The target is a RidA family protein from Actinomycetes.

Target sequence: MAGTTSTVDGVVTHVGDAYGQTLTAFGIALDALERCGSGPSDVVQARMYVTDMALQEEVGRAHRGLFGEVRPVATMVAVAGLAHPDHLVEVELTAYRDPA

Starting antibody Fv, numbered sequentially along each chain: VH: DVQLQESGPSLVKPSQTLSLTCSVTGDSITSGSWSWIRKFPGNRLEYMGFVNYDGDTYYNPSLKSRISITRDTSKNQYYLDLNSVTTEDTATYYCANRFLSYWGQGTLVTVSA VL: DIVLTQSPATLSVTPGNSVSLSCRASQSVGLLLHWYQQKSHESPRLLIKYAILLLSGIPSRFSGSGSGTDFTLSINSVETEDFGMYFCQQYESSPFTFGGGTKLEIK

The predicted pose of the binder on its target:
Amino acid sequence: MAGTTSTVDGVVTHVGDAYGQTLTAFGIALDALERCGSGPSDVVQARMYVTDMALQEEVGRAHRGLFGEVRPVATMVAVAGLAHPDHLVEVELTAYRDPA
Amino acid sequence: DVQLQESGPSLVKPSQTLSLTCSVTGDSITSGSWSWIRKFPGNRLEYMGFVNYDGDTYYNPSLKSRISITRDTSKNQYYLDLNSVTTEDTATYYCANRFLSYWGQGTLVTVSA
Amino acid sequence: DIVLTQSPATLSVTPGNSVSLSCRASQSVGLLLHWYQQKSHESPRLLIKYAILLLSGIPSRFSGSGSGTDFTLSINSVETEDFGMYFCQQYESSPFTFGGGTKLEIK
């Protein structure tokens, strides 16, 4: 079962701060998964959409901090833009849930 | 919003089984994963275990031979059974979700002869 | 088991001053560290997830920092409502362990 995806939203915090925005975006996505009983260890895929590939190091640092050495399948893609001009990154997570 | 409420006896004799109930409102227990935590005198917290959304369980190895966490999806409740208690199991017991963002109010259980 | 060591055990502070509480892990937990507050006669309250993410409804005077093994909870301009116990908890590996706590008390 695929998990929910989310975007960095609400108060635009961490303007100019790709690491902070990535953690905030992943935090929102993980919050939704946790309400469904899943957590970081259940994530099998992460996608990161960035406005500039120069951001990859900061975005990757946040990803590694949350998902560790045993990583989900991770994809980072540069996009022309995101919904809000101050957003540097958007994330999607897919988690696996196996019915009992 | 999700609310959790512990219920059960406040006094248990040594060698008996400590049994507690957590009633969950505001969400179905099959939609989440649910845990038990205890706080000993002296402010030490212990994560006891959880029951996953699919019914699978995880138990803290220190308790593995004595602990059972089960659920009744029709009552929207989940349960703690801790066997063969001693006075060292005296603690405040909390139900919470697996990730500890929602906590019950806690219930003190004293193990005493 | 991952051991979390919190220091100091007790921290006395005059309201209005700022403090920092330390949590050190015996091995890396990445960002999978949470901070809880517990006041007398209350259940623990989650303050910060994933080392730095402040939960909605928690005052902005609280902040978290760190990764790997060394973590800090900071309270800027402590208020009287902030006194109580503070616990860190790691979520990297089972069993999910807690620190021994720091008691924040009025000086």

All structures and binding outcomes here are computed predictions, not measurements.

Trial 1 combines heavy-chain Gly32Pro/Tyr53Leu/Arg98Leu with light-chain Leu53Tyr, and predicted affinity decreases sharply. In the starting design, heavy-chain Arg98 forms a salt bridge with target Asp42 and hydrogen-bonds to the Gly37 backbone, while heavy-chain Tyr53 bonds to the backbone of target Asp98. Leucine side chains cannot make these bonds, but the variant has no reliable pose, so the cause is unresolved.

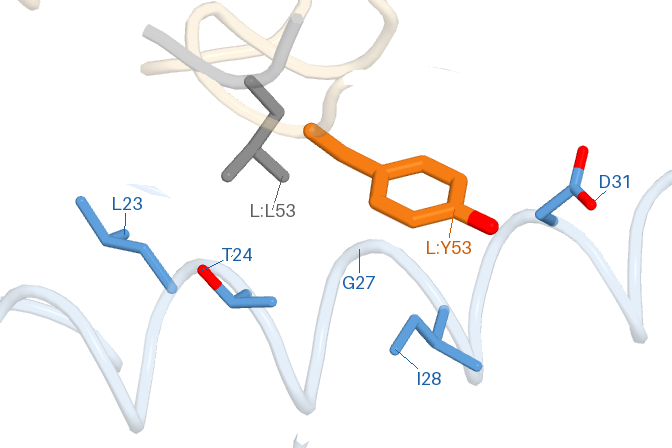
Light-chain Leu53Tyr, old side chain gray and new orange, with target Leu23, Thr24 and Asp31 in blue. Only one of the repeated predictions is pictured each time, with dashes for its possible hydrogen bonds; the text goes by what most predictions agree on, which may be fewer bonds.

Trial 2 makes heavy-chain Ser31Tyr/Arg98Trp and light-chain Leu32Tyr/Lys49Asn. The modelled interface deteriorates severely. The mutations remove heavy-chain Arg98 and the charge with which light-chain Lys49 pairs with target Asp31 and Glu34. A larger ring also replaces light-chain Leu32 against target Pro40 and Leu66. Lost charge pairing or crowding could be responsible, though the variant cannot be placed with confidence.

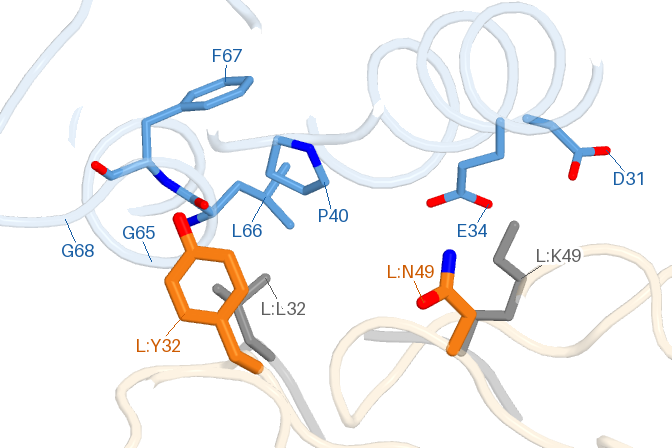
Light-chain Leu32Tyr/Lys49Asn, overlaid on the earlier pose, with target Asp31, Glu34, Pro40 and Leu66.

Trial 3, light-chain Ile52Gln, is predicted to be beneficial. Isoleucine rests against target Leu23. Glutamine keeps that contact and also lies against target Tyr19 and hydrogen-bonds to it. This polar reach appears to outweigh the loss of contact between light-chain Leu31 and target Leu23. The variant becomes the best design so far.

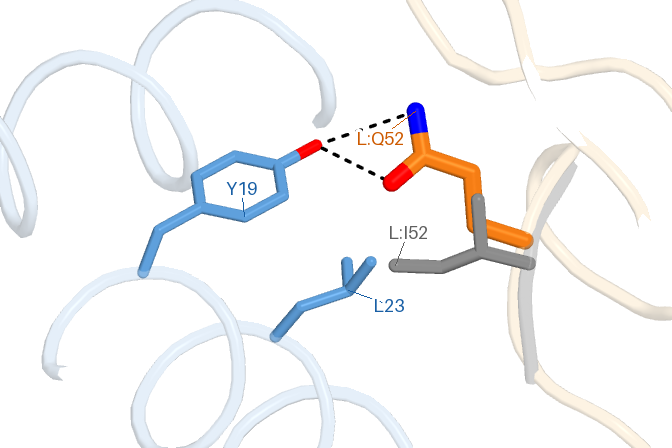
Light-chain Ile52Gln with target Tyr19 and Leu23.

Trial 4 introduces heavy-chain Phe50Trp/Arg98Lys and light-chain Leu31Ile/Tyr50Gly, a set predicted to be strongly deleterious. Glycine removes the light-chain Tyr50 side chain, which covers target Leu30, Pro40 and Leu66 and hydrogen-bonds to Glu34. Heavy-chain Lys98 keeps arginine's charge but not its bonding geometry. No dependable pose emerges, and no single mutation can be blamed.

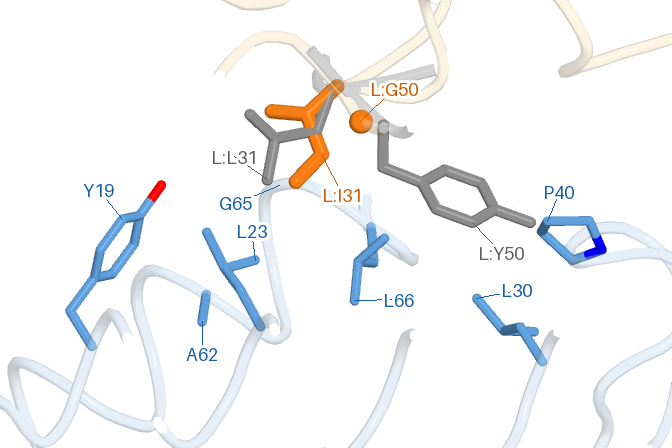
Light-chain Leu31Ile/Tyr50Gly with target Leu30, Pro40, Gly65 and Leu66.

In trial 5, heavy-chain Gly32Phe, predicted affinity decreases. Glycine only grazes target Arg35, Cys36 and Gly37. Phenylalanine settles against Arg35, but neighbouring heavy-chain Ser33 loses its hydrogen bond to the target Gly37 backbone. The added bulk may disturb the close approach of the two loops.

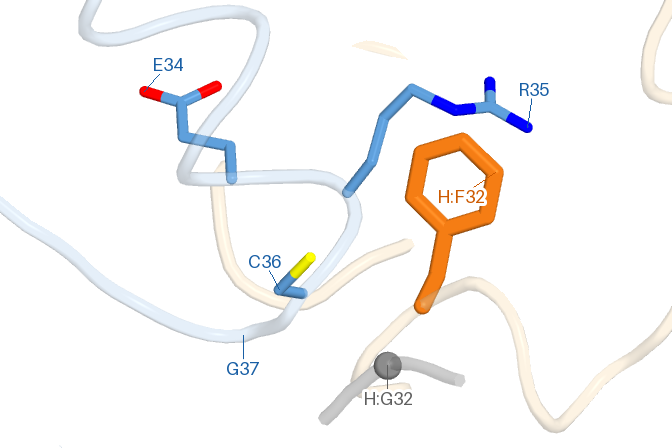
Heavy-chain Gly32Phe with target Arg35, Cys36 and Gly37.

Trial 6, heavy-chain Asn52His, is predicted to be neutral. A marginal contact with target Gly37 gives way to an equally marginal one with Asp98. Heavy-chain Asp54 no longer sits near the like charge of target Asp98, without evident benefit. The mutation is not kept.

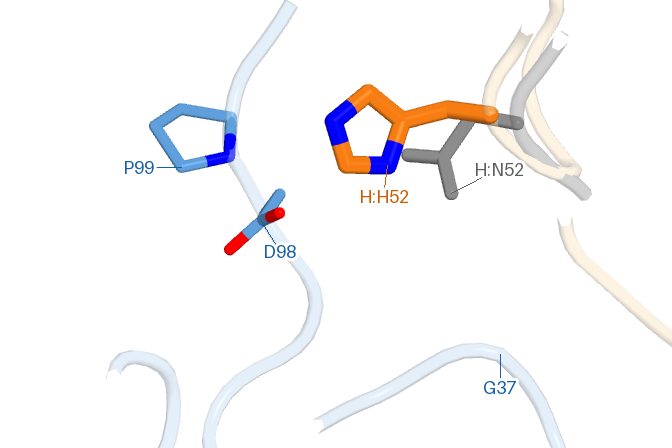
Heavy-chain Asn52His with target Gly37, Asp98 and Pro99.

Trial 7 joins heavy-chain Ser31Thr/Asn52His to light-chain Gln52Glu/Glu92Ser, and predicted affinity is essentially unchanged. Heavy-chain His52 hydrogen-bonds to target Arg97, which also gains salt bridges from heavy-chain Asp54 and Asp56. Light-chain Glu52 retains the bond to target Tyr19 but packs less against it, and light-chain Ser92 removes a negative charge beside target Glu69. The contacts do not explain why these apparent gains yield nothing overall.

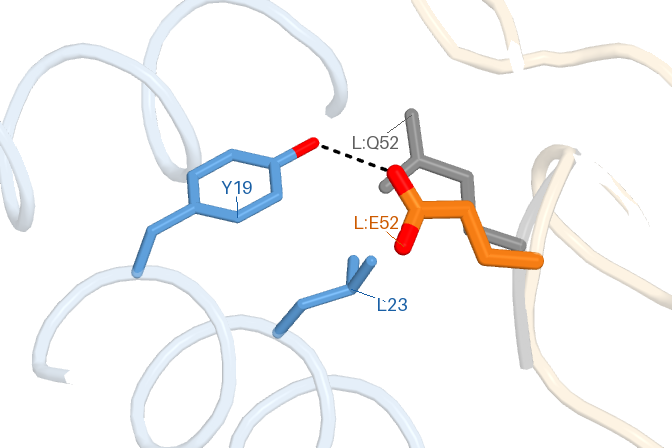
Light-chain Gln52Glu with target Tyr19 and Leu23.

With trial 8, heavy-chain Ser31Arg/Leu100Gly plus light-chain Gln52Glu/Glu92Ser, the modelled interface holds steady. Heavy-chain Arg31 bonds to target Gly37 backbone to backbone, making no use of its charge. Light-chain Glu52 reproduces glutamine's contacts with target Tyr19 and Leu23. The trial 3 variant remains the best design so far.

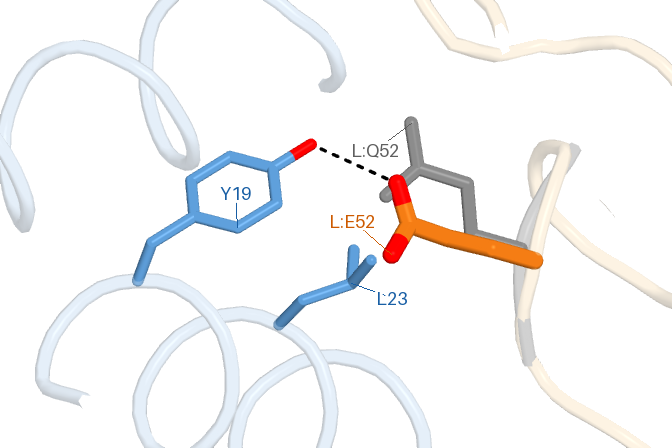
Light-chain Gln52Glu in this variant, beside target Tyr19 and Leu23.

Trial 9 makes heavy-chain Asn52Ser and light-chain Gln52Ile/Tyr91Asn/Phe96Leu. Together they are predicted to be deleterious. Light-chain Ile52 keeps target Leu23 but gives up Tyr19, and heavy-chain Tyr53 stops packing against target Gly37. Reversal of trial 3 is a plausible cause, although the other mutations, at positions with little or no target contact, could act indirectly.

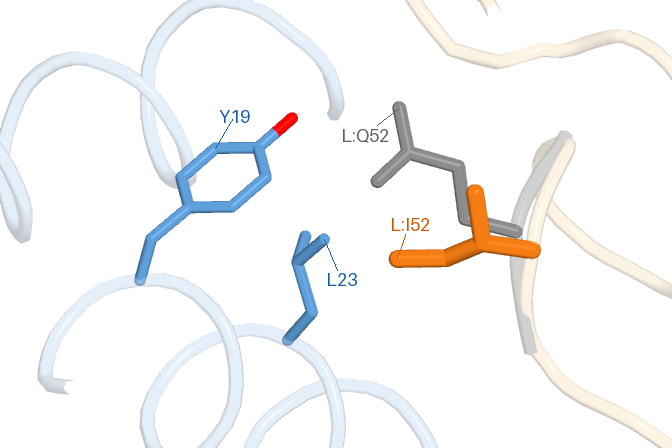
Light-chain Gln52Ile with target Tyr19 and Leu23.

Trial 10, light-chain Ser94Lys, leaves predicted affinity about where it is. Neither side chain touches the target consistently, so the new charge seems to find no partner. The mutation is set aside.

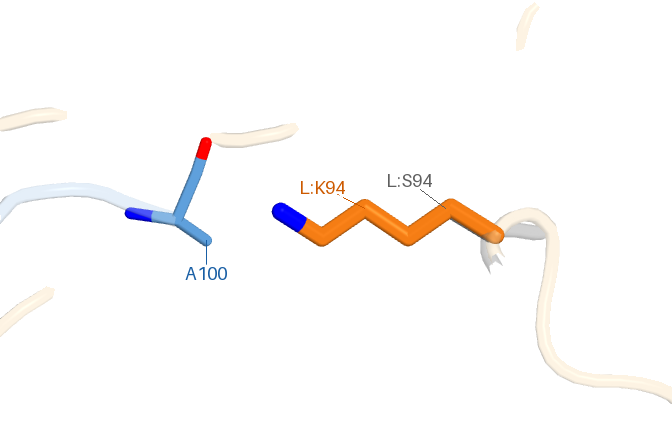
Light-chain Ser94Lys with target Ala100.

Trial 11 pairs heavy-chain Asn52Ala/Tyr53Phe with light-chain Lys49Ala/Tyr50Asn, and the modelled interface deteriorates greatly. Light-chain Ala49 cannot form salt bridges with target Asp31 and Glu34, and light-chain Asn50 lacks the ring that covers target Leu30, Pro40 and Leu66. These losses probably matter, but the pose is uncertain and the heavy-chain mutations may contribute.

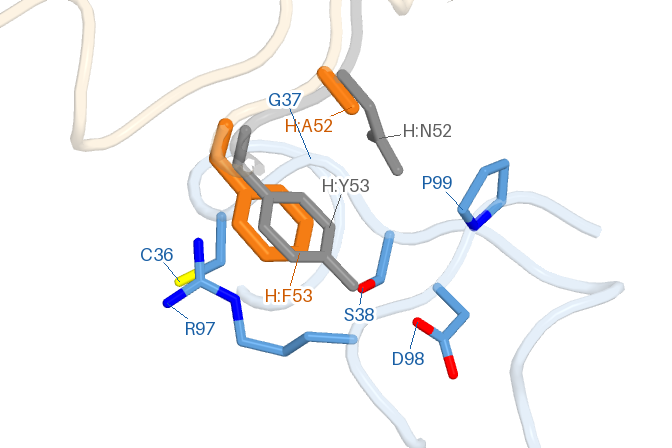
Heavy-chain Asn52Ala/Tyr53Phe, overlaid on the earlier pose, with target Gly37, Arg97 and Asp98.

Trial 12 introduces heavy-chain Ser33Ala/Asn52His/Thr57Ala and light-chain Ser94Lys. Predicted affinity increases. Heavy-chain Ala33 lacks serine's bond to target Gly37, and heavy-chain Tyr53 no longer lies against Gly37 or Arg97. Instead, target Arg97 packs with heavy-chain His52 and forms a salt bridge with heavy-chain Asp54, now clear of target Asp98. Target Ala100 gains packing from heavy-chain Phe50 and a backbone hydrogen bond from heavy-chain Asp56.

This shift toward the target's C-terminal tail may explain the gain. The histidine and lysine mutations are each neutral alone, which points to the alanines or to a combined effect. All four are carried forward.

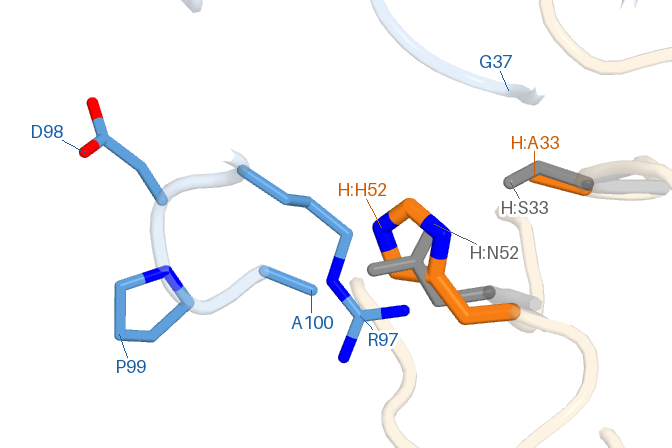
Heavy-chain Ser33Ala/Asn52His with target Gly37, Arg97 and Ala100.

In trial 13, heavy-chain Thr30Ser with light-chain Leu55Gln/Tyr91Asn/Phe96Tyr, the modelled interface improves. None of the new side chains makes lasting contact with the target, and light-chain position 91 loses its packing against target Pro40. Elsewhere, light-chain Tyr50 gains target Gly27 while heavy-chain Phe99 loses target Gly37. These contacts do not account for the result. The variant becomes the best design so far.

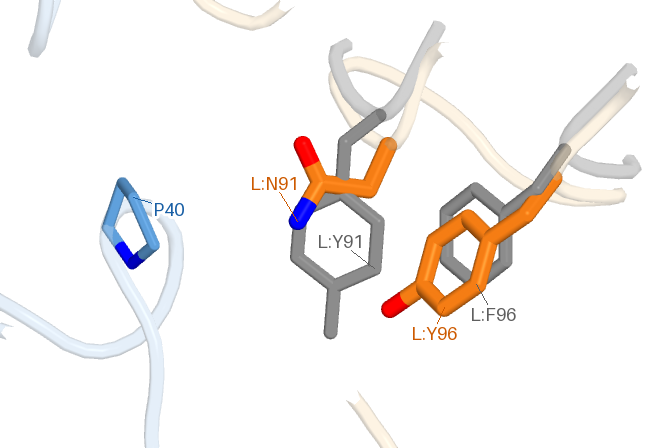
Light-chain Tyr91Asn/Phe96Tyr with target Pro40.

Trial 14, light-chain Leu31Thr, is predicted to be deleterious. Threonine keeps the backbone bond to target Gly65 and adds a side-chain bond there, but loses leucine's contact with target Leu66. Light-chain Gln52 also lets go of target Tyr19. The extra polar bond apparently cannot repay the lost hydrophobic packing and the disturbance nearby.

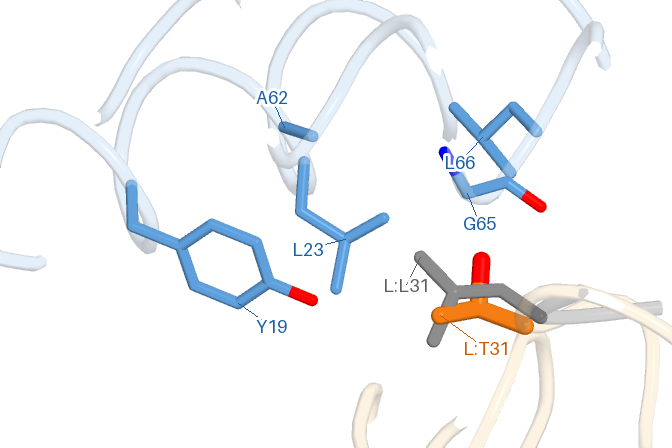
Light-chain Leu31Thr with target Tyr19, Gly65 and Leu66.

Trial 15 makes heavy-chain Phe99Tyr, with no appreciable change in predicted affinity. Either ring lies across target Glu34, Ser38 and Gly39. Tyrosine adds a hydrogen bond to the Gly39 backbone, and heavy-chain Asp56 pairs with target Arg97, but heavy-chain Arg98 loses its salt bridge to target Asp42. These changes may cancel, and phenylalanine stays.

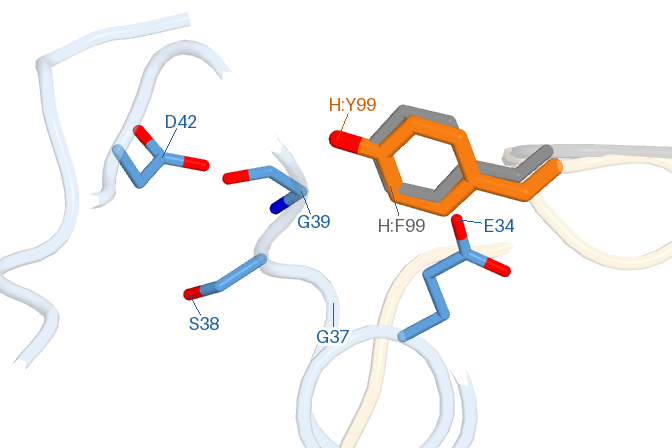
Heavy-chain Phe99Tyr with target Glu34, Ser38, Gly39 and Asp42.

Trial 16, light-chain Gln52Glu on its own, is predicted to be neutral. Like glutamine, glutamate hydrogen-bonds to target Tyr19 and rests against Tyr19 and Leu23. Length and a polar tip therefore seem to matter more here than charge. Glutamine is retained.

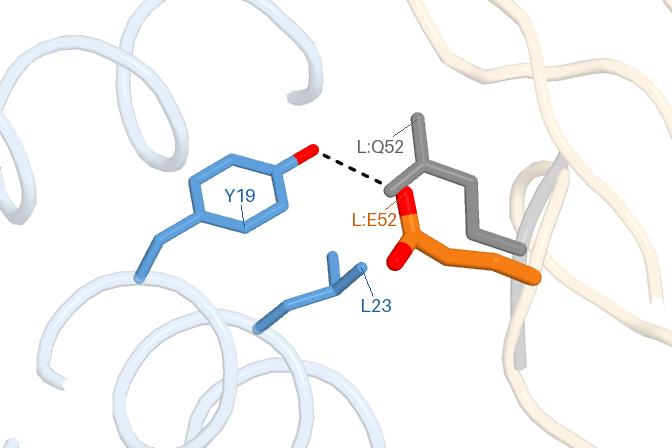
Light-chain Gln52Glu next to target Tyr19 and Leu23.

The overall best is the trial 13 design, whose interface is confidently modelled and whose predicted affinity is far above that of the start. It carries heavy-chain Thr30Ser/Ser33Ala/Asn52His/Thr57Ala and light-chain Ile52Gln/Leu55Gln/Tyr91Asn/Ser94Lys/Phe96Tyr.

Final sequence: VH: DVQLQESGPSLVKPSQTLSLTCSVTGDSISSGAWSWIRKFPGNRLEYMGFVHYDGDAYYNPSLKSRISITRDTSKNQYYLDLNSVTTEDTATYYCANRFLSYWGQGTLVTVSA VL: DIVLTQSPATLSVTPGNSVSLSCRASQSVGLLLHWYQQKSHESPRLLIKYAQLLQSGIPSRFSGSGSGTDFTLSINSVETEDFGMYFCQQNESKPYTFGGGTKLEIK

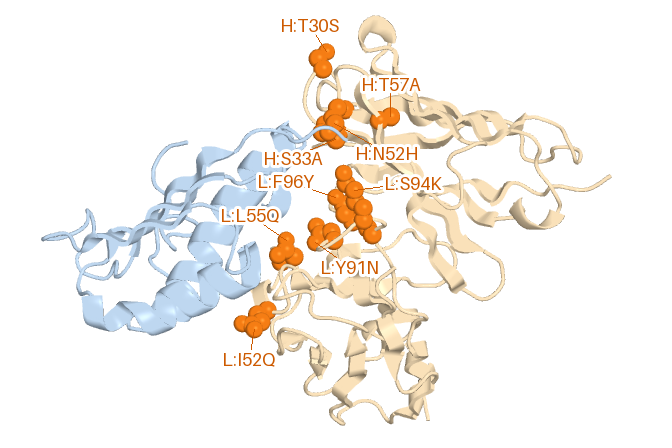
The final complex, target pale blue and binder pale orange, with side chains that differ from the start as orange spheres.

Against this target's helices, the predictions favor a light chain that offers hydrophobic packing flanked by polar contacts. Light-chain Leu31, Leu32 and Tyr50 gather around target Leu66, and light-chain Leu53 covers target Leu23 and Thr24. Light-chain Lys49 supplies a positive charge for target Asp31 and Glu34. The clearest isolated gain comes from a long polar side chain at light-chain position 52, where glutamine or glutamate reaches target Tyr19.

Against the target's loops, the favored heavy chain keeps Arg98 for target Gly37 and Asp42, and phenylalanine or tyrosine at position 99 over target Ser38 and Gly39. Heavy-chain Asn97 and Ser101 hydrogen-bond to target Glu34. At the tail, heavy-chain His52 and Asp54 meet target Arg97, while heavy-chain Phe50, Asp56 and Tyr58 surround target Ala100.

The predictions disfavor a bulky ring at heavy-chain position 32 and a small polar replacement for light-chain Leu31, even though each adds a contact. They also argue for preserving heavy-chain Arg98 and light-chain Lys49 and Tyr50: every severe decrease in predicted affinity involves at least one of them, although none is mutated alone.